# Side-chain replacements in a nanobody designed against an extradiol dioxygenase

A phenylalanine on a loop is the only aromatic residue in a largely polar, acid-rich site on the target, an extradiol dioxygenase from Alphaproteobacteria.

Target sequence: MTDPSGRKSGLKLQFFSFLVPTYEAGIDFFIDVLGFTLIENTKQSETKRWVRVVGPAGGGEILLVVPSTERQTNAIGSQTGGKVGFFLYAEDFSAEYDRLKALGLDFQEAVRNEAYGQVCVFRDPFGNLWDLLGPPS

Starting nanobody sequence: QVQLVESGGGLVQAGGSLRLSCAASGFTVSKRWMYWYRQAPGKEREWVAAIRPRGSSTEYADSVKGRFTISRDNAKNTVYLQMNSLKPEDTAVYYCYVVYYSQYWGQGTQVTVSA

Predicted complex (target, then binder):
């Protein structure tokens, strides 16, 4: 039971939640370092804001969340258990790598050239590991 | 080794003031977001204040805004929390906090505000 375009789900991936110590620390990283766009920053209650950021080339959104429990506080920097949990693609890998390195982003290794493209792991200010990805060189 | 050592807690009457200090070693306080948290008995640890790297920009929880001030002395590698107009509901253990590759918490300093 498949139409020519395949079955199209009515589901849309809306956000990933990203744990940060404070909304401002999160905004500083995503906007000022990564160059993301702040598309919403709305107070919801005394202790919560609705803070949404999106990459400059579009794509999935990140919802910044602050902890309200000890378990959540302890998960800052390790919400994927210490594995690489976040992935950025750059059409011009060298340009973005150089820009981010100049801003002091903590790259964990030398750039690798894999069959699928260029990759370099970095650590964000919260302790999470990311892949910066690019096309094959 | 990263270490955070809080001091300056104590017993104070309502309306009074205290200044907490967080002496840091193993990293440079001006290069990281620095935070104060507190934990009242039987409650979850809650964020109180933050100061951004390389500047003076500060953020506060609504419950302390206008009464508490976070600051930094780069020469002493120390972060402060000036607490004014203290209320009994400010009674808690106060913790200094940083993320520097991993999370680090100080040992905490007790603040007790009597009616």
């Amino acid at each position: 039971m498949t139409d020519p375009s395949g079955r199209k789900s009515g589901l849309k991936l809306q956000f990933f939640s990203f744990l940060v110590p404070t909304y401002e620390a999160g905004i500083d990283f995503f906007i000022d370092v990564l160059g993301f766009t702040l598309i919403e920053n709305t107070k919801q209650s005394e202790t919560k804001r609705w803070v949404r950021v999106v990459g400059p080339a579009g794509g999935g959104e990140i919802l910044l969340v602050v902890p309200s429990t000890e378990r959540q506080t302890n998960a800052i920097g390790s919400q994927t258990g210490g594995k690489v949990g976040f992935f950025l693609y750059a059409e011009d890998f060298s340009a973005e790598y150089d820009r981010l390195k100049a801003l002091g982003l903590d790259f964990q290794e030398a750039v690798r050239n894999e069959a699928y493209g260029q990759v370099c792991v970095f650590r964000d200010p919260f302790g999470n590991l990311w892949d910066l990805l690019g096309p094959p060189s | 080794q990263v270490q955070l050592v809080e001091s300056g807690g104590g017993l104070v009457q309502a309306g009074g003031s205290l200044r907490l200090s967080c002496a840091a070693s193993g990293f440079t306080v001006s290069k990281r977001w620095m935070y104060w948290y507190r934990q009242a008995p039987g409650k979850e640890r809650e964020w109180v204040a933050a100061i951004r790297p390389r500047g003076s920009s500060t953020e506060y929880a609504d419950s302390v805004k206008g009464r508490f001030t976070i600051s930094r002395d780069n020469a002493k590698n120390t972060v402060y929390l000036q607490m004014n107009s203290l209320k009994p509901e400010d009674t808690a253990v106060y913790y200094c906090y940083v993320v520097y590759y991993s999370q680090y918490w100080g040992q905490g300093t007790q603040v007790t505000v009597s009616a």

All structures and effects described here come from computation, not from experiment. Residues are numbered sequentially along each chain, without an antibody scheme. Each mutant is compared with the parent, the best design up to that point, and replacements are carried forward only where stated.

## The CDR3 stem and CDR1

The first mutant carries V99A in CDR3. The starting nanobody cannot be placed reliably on the target, so the valine has no assignable contacts. The mutant ranks worse. Its placement is also uncertain, and any value in the two lost methyl groups can only be inferred.

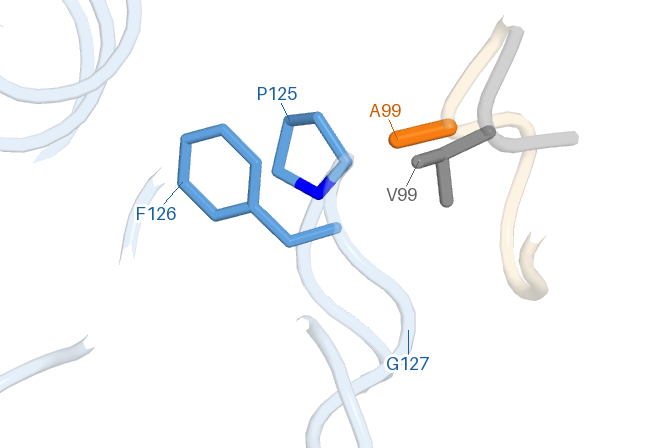
V99A beside target P125, F126 and G127, with the old side chain in gray, the new one in orange and target residues in blue. The close-ups each come from a single predicted structure, whose polar contacts are dashed; some don't hold up in repeat predictions, and the text doesn't count them.

Y35F removes the hydroxyl from a CDR1 tyrosine whose partners are likewise undefined. Predicted affinity is essentially unchanged. The hydroxyl seems dispensable, though there is no dependable model to show why.

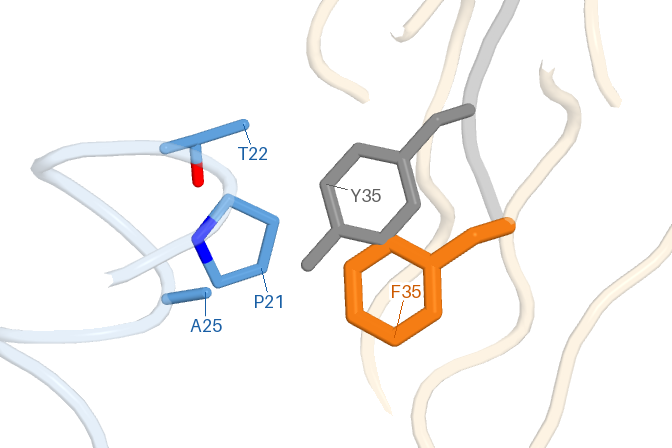
Y35F beside target P21, T22 and A25.

Y97N puts a small amide in place of a CDR3 ring, again without known contacts. The replacement is predicted to impair binding. The complex stays unresolved, but the result suggests that this position benefits from a large side chain.

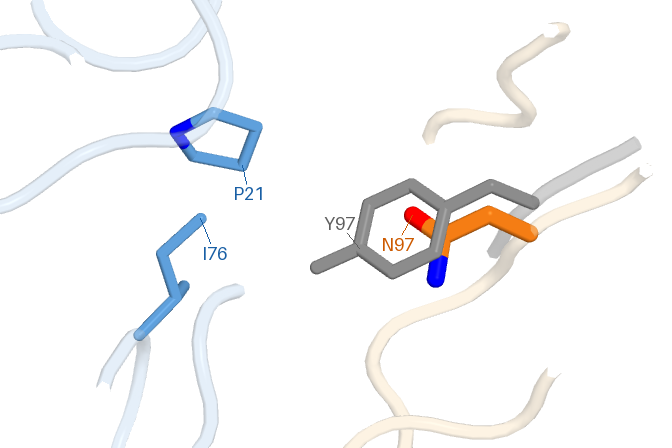
Y97N with target P21 and I76.

## Basic and aromatic residues of CDR2 and CDR3

R52K exchanges one positive residue for another in CDR2 of the still unplaced nanobody. The mutant ranks better and becomes the parent. A defined complex now emerges, in which K52 forms a salt bridge with target D28. The compact ammonium group may suit this acidic helix better than arginine's broad guanidinium.

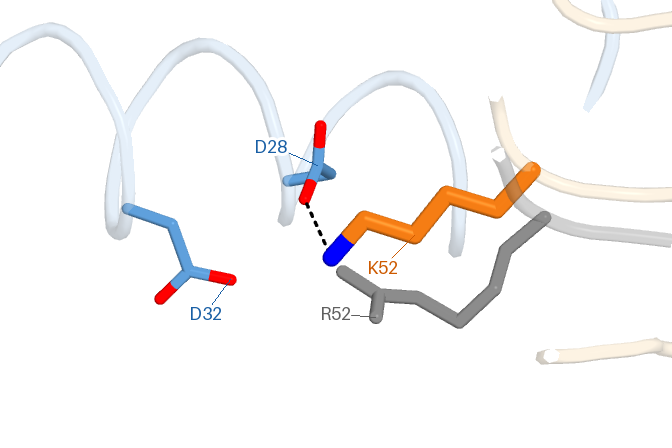
R52K near target D28 and D32.

Y97W and Y101R are made together in CDR3. In the parent, Y97 only grazes target T73 and I76, while Y101 rests against target R123. Predicted affinity increases greatly, and both replacements are kept. W97 packs against target P21 and I76, plausibly because the larger indole spans nonpolar surface that tyrosine hardly reaches. R101 stays against R123 despite their shared positive charge. This mutant alone cannot divide the credit.

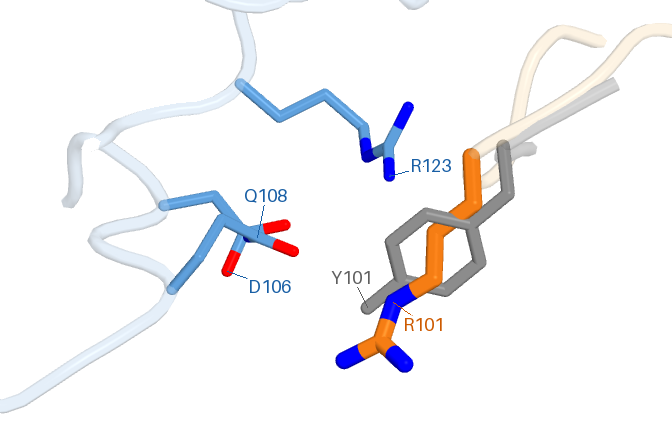
Y101R among target D106, Q108 and R123.

R101F substitutes a neutral ring for the arginine lying against target R123. The mutant ranks far worse. F101 still contacts R123 and the like-charge pairing is gone, so the contacts do not explain the loss. Longer-range attraction between arginine and the acidic surface, including nearby target D106, is one possibility.

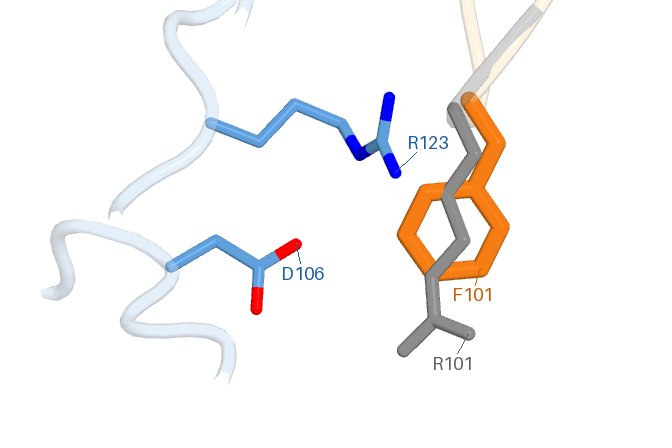
R101F with target D106 and R123.

The next mutant combines R101F, at that same R123 contact, with S102G, at a serine lacking a steady target partner. Predicted affinity decreases sharply. The nanobody no longer has a reliable position, perhaps because glycine loosens a loop already deprived of its arginine.

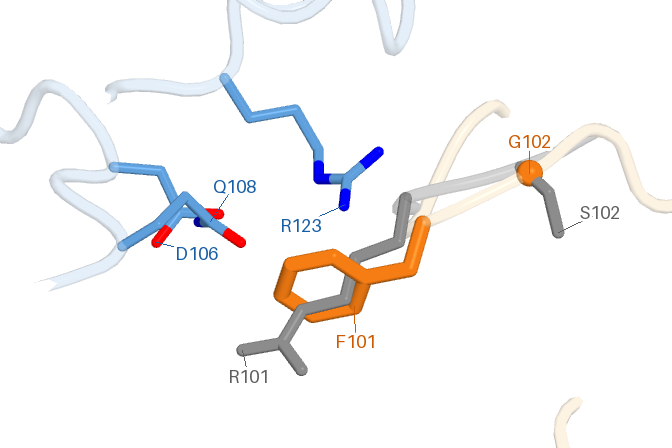
R101F and S102G near target D106, Q108 and R123.

W97Y, also paired with S102G, changes the indole that covers target P21 and I76. Together they are predicted to impair binding severely. Y97 merely brushes I76, and G102, like the serine, makes no lasting contact. Lost nonpolar packing is a likely cause, although the glycine may contribute.

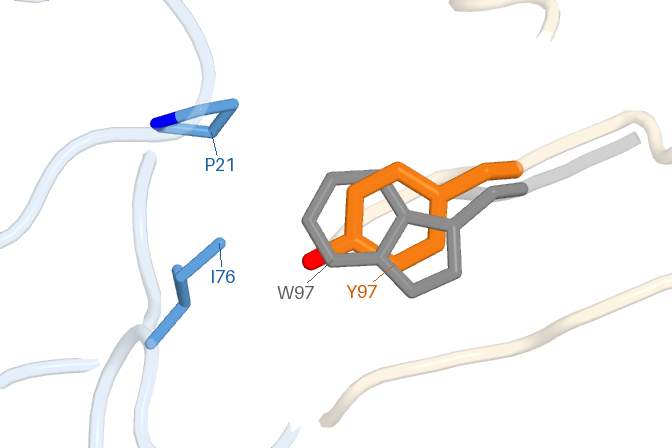
W97Y beside target P21 and I76.

## The CDR2 turn and the nonpolar contacts

P53L alters a CDR2 proline that has no persistent contact with the target. This mutant ranks far worse. Leucine finds no partner either, and contacts gained elsewhere do not compensate: binder E44 meets target E70, and binder E59 hydrogen-bonds to target T22. Proline's rigid backbone may help to shape the loop that presents K52.

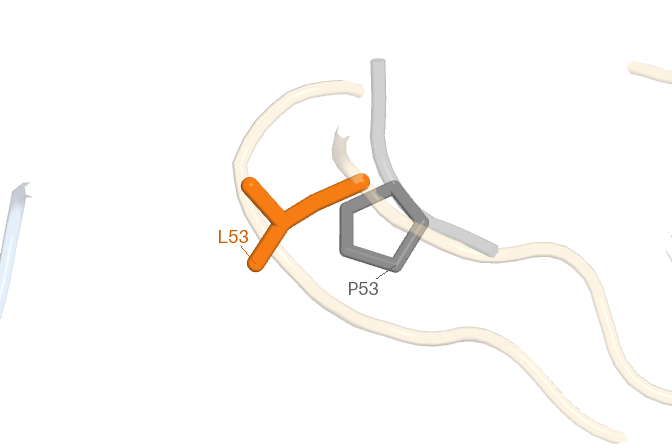
P53L, with no target residue close enough to be drawn.

V99Y introduces a large ring where the binder's valine packs against target F126. A large decrease in predicted affinity follows, and the complex can no longer be modelled with confidence. Since alanine also ranks worse, albeit in the starting design, the position appears to need a nonpolar side chain of intermediate size.

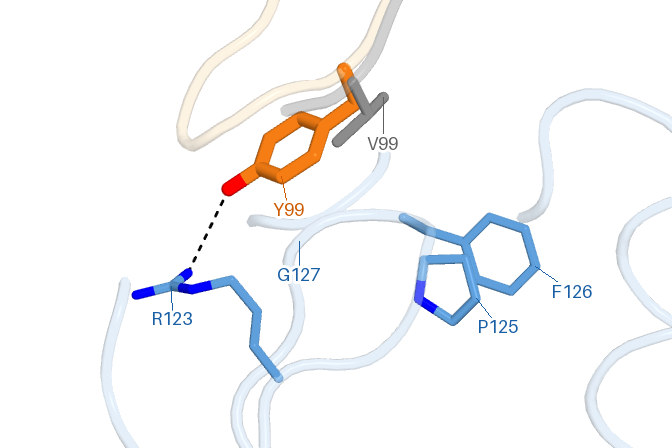
V99Y among target R123, P125, F126 and G127.

R54S in CDR2 is combined with S102G in CDR3, and neither original residue touches the target consistently. The pair is predicted to impair binding strongly. The new residues also lack steady partners, leaving the result unexplained by contacts. Lost positive charge or added flexibility could be responsible, but neither replacement is tested alone.

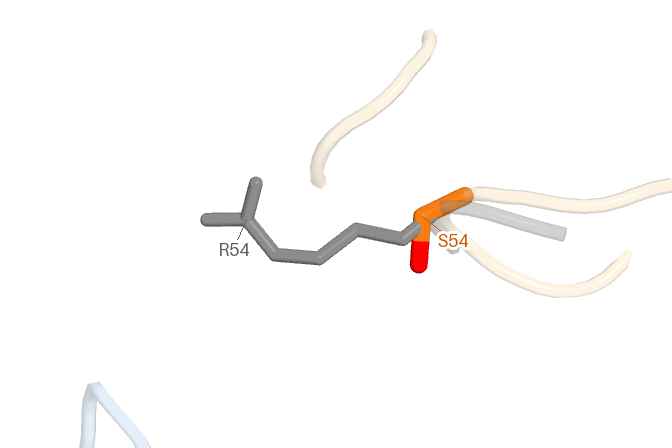
R54S, with no target residue within drawing distance.

## The surface around target P21, T22 and E24

Y35M places a flexible thioether where the CDR1 tyrosine now lies on target P21 and T22. The mutant ranks about level with the parent, which is retained. M35 covers the same residues, and binder E59 gains a hydrogen bond to T22. Nonpolar bulk thus seems to matter more here than aromaticity.

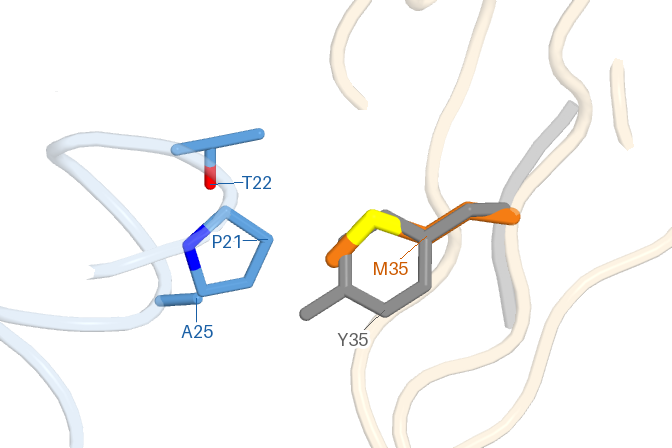
Y35M with target P21, T22 and A25.

Y35D brings a short carboxylate to the same contact with target P21 and T22. Predicted affinity decreases markedly, and no dependable arrangement of the two proteins remains. Aspartate probably gives up the packing while adding a charge that is costly to bury.

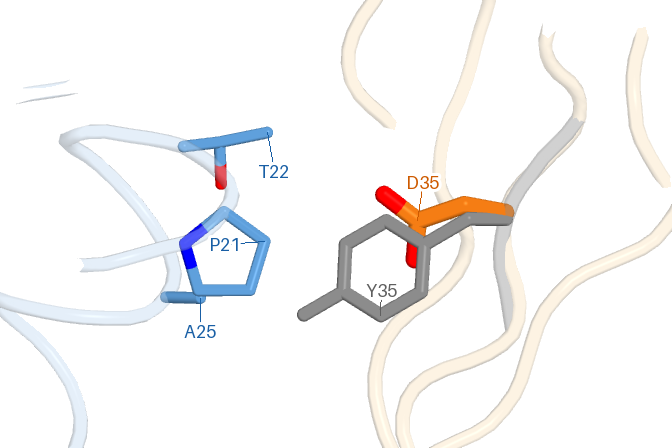
Y35D laid onto the parent's pose, beside target P21, T22 and A25.

E59D shortens a CDR2 acid that presses against the similarly charged target E24. The replacement is predicted to improve binding and is carried forward. D59 still touches E24 with the charges close together, so the contacts offer no clear explanation. The shorter side chain may simply fit with less strain.

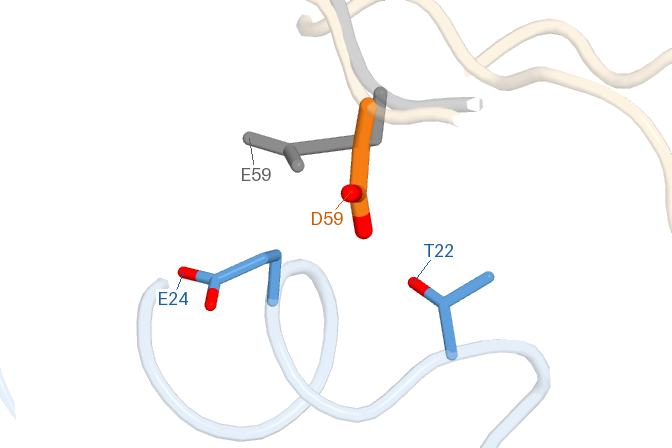
E59D near target T22 and E24.

D59H replaces that aspartate beside target E24 with a mostly neutral imidazole. The mutant ranks worse. H59 keeps the E24 contact without the like-charge pairing, but binder Q103 loses its packing against target N74. The bulkier ring may shift the nanobody enough to disturb another part of the interface.

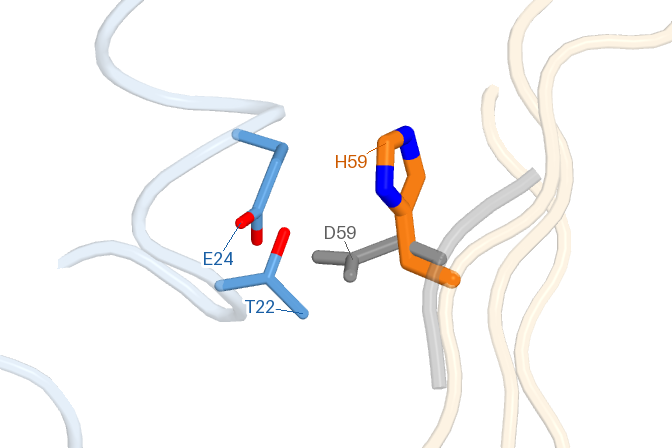
D59H near target T22 and E24.

## CDR3 and CDR1 in the D59 background

R101F is made in the D59 parent, where the arginine still lies along target R123. Predicted affinity decreases. F101 packs against R123 and adds a backbone hydrogen bond to it, while the charge of binder D59 is no longer close to target E24. These seemingly favorable changes do not account for the result, which again suggests a role for arginine beyond its direct contacts.

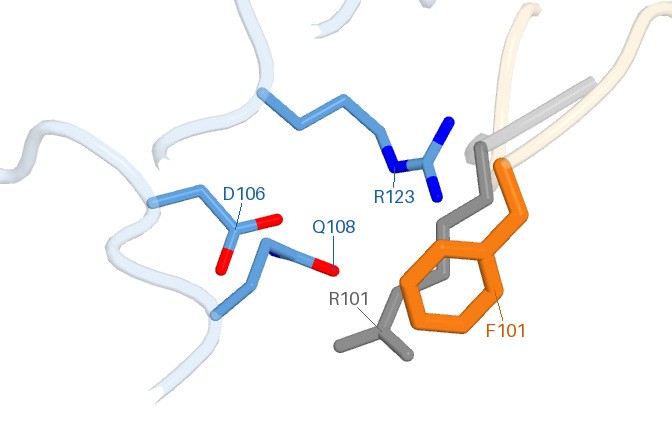
R101F among target D106, Q108 and R123.

W97Y and R101F together alter the tryptophan on target P21 and I76 and the arginine on target R123. This mutant ranks far worse. F101 makes the same contacts as in the preceding mutant, whereas Y97 loses P21 and scarcely reaches I76. The larger penalty than with R101F alone supports a contribution from the indole's packing.

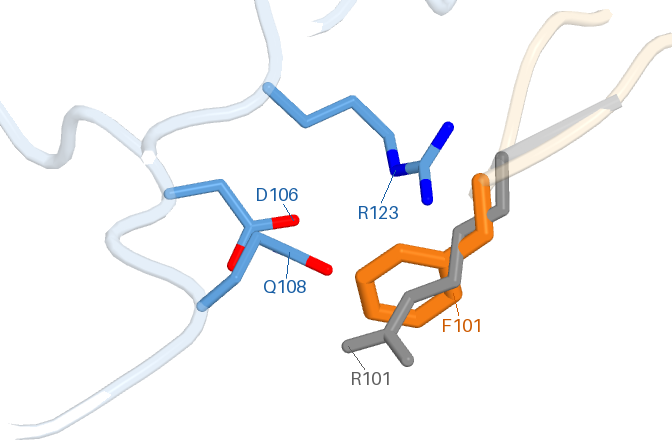
R101F in the double mutant, with target D106, Q108 and R123.

Y35T sets a small, branched, polar residue in place of the ring on target P21 and T22. It is predicted to impair binding greatly, and the nanobody's placement becomes uncertain. Threonine is uncharged, so insufficient reach is a plausible shortcoming that it shares with aspartate, but not with phenylalanine or methionine.

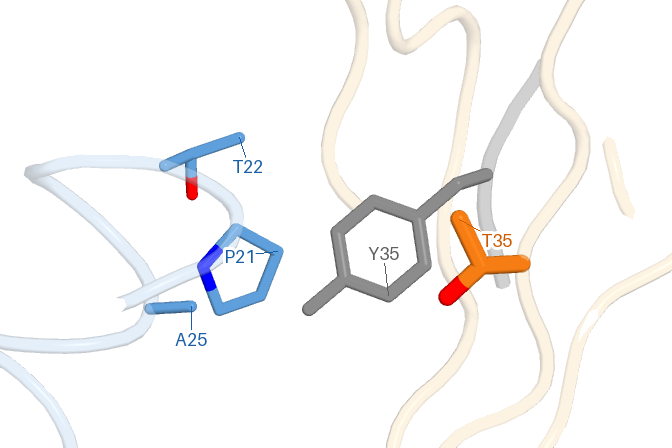
Y35T beside target P21, T22 and A25.

## The assembled interface

The best design carries R52K, E59D, Y97W and Y101R. It ranks far better than the starting nanobody, and its interface is predicted with confidence.

Final sequence: QVQLVESGGGLVQAGGSLRLSCAASGFTVSKRWMYWYRQAPGKEREWVAAIKPRGSSTDYADSVKGRFTISRDNAKNTVYLQMNSLKPEDTAVYYCWVVYRSQYWGQGTQVTVSA

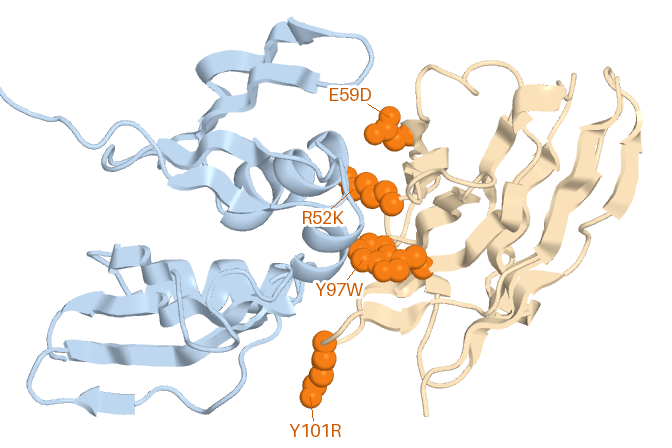
The whole final complex, with the target in pale blue, the binder in pale orange and side chains that differ from the start as orange spheres.

Several unvaried binder residues also form part of the modelled interface. W33 lies on target E24, A25 and D28, while Q103 hydrogen-bonds to the target backbone at T73, N74 and I76. From the framework, W47 and W105 rest on target T22 and T73, and R45 and D62 form salt bridges with target E70 and K43, respectively.

The predictions favor nonpolar side chains sized to their patches: tryptophan at 97 for target P21 and I76, valine at 99 for F126, and an aromatic residue or methionine at 35 for P21 and T22. Around these, they favor lysine at 52 opposite target D28, aspartate at 59 and arginine at 101, the last two despite like-charged neighbors. They disfavor short polar residues at 35, smaller residues at 97, alanine or tyrosine at 99, and relieving apparent repulsion with histidine at 59 or phenylalanine at 101. They also favor retaining binder P53 and, less certainly, R54 and S102, although none of these steadily touches the target.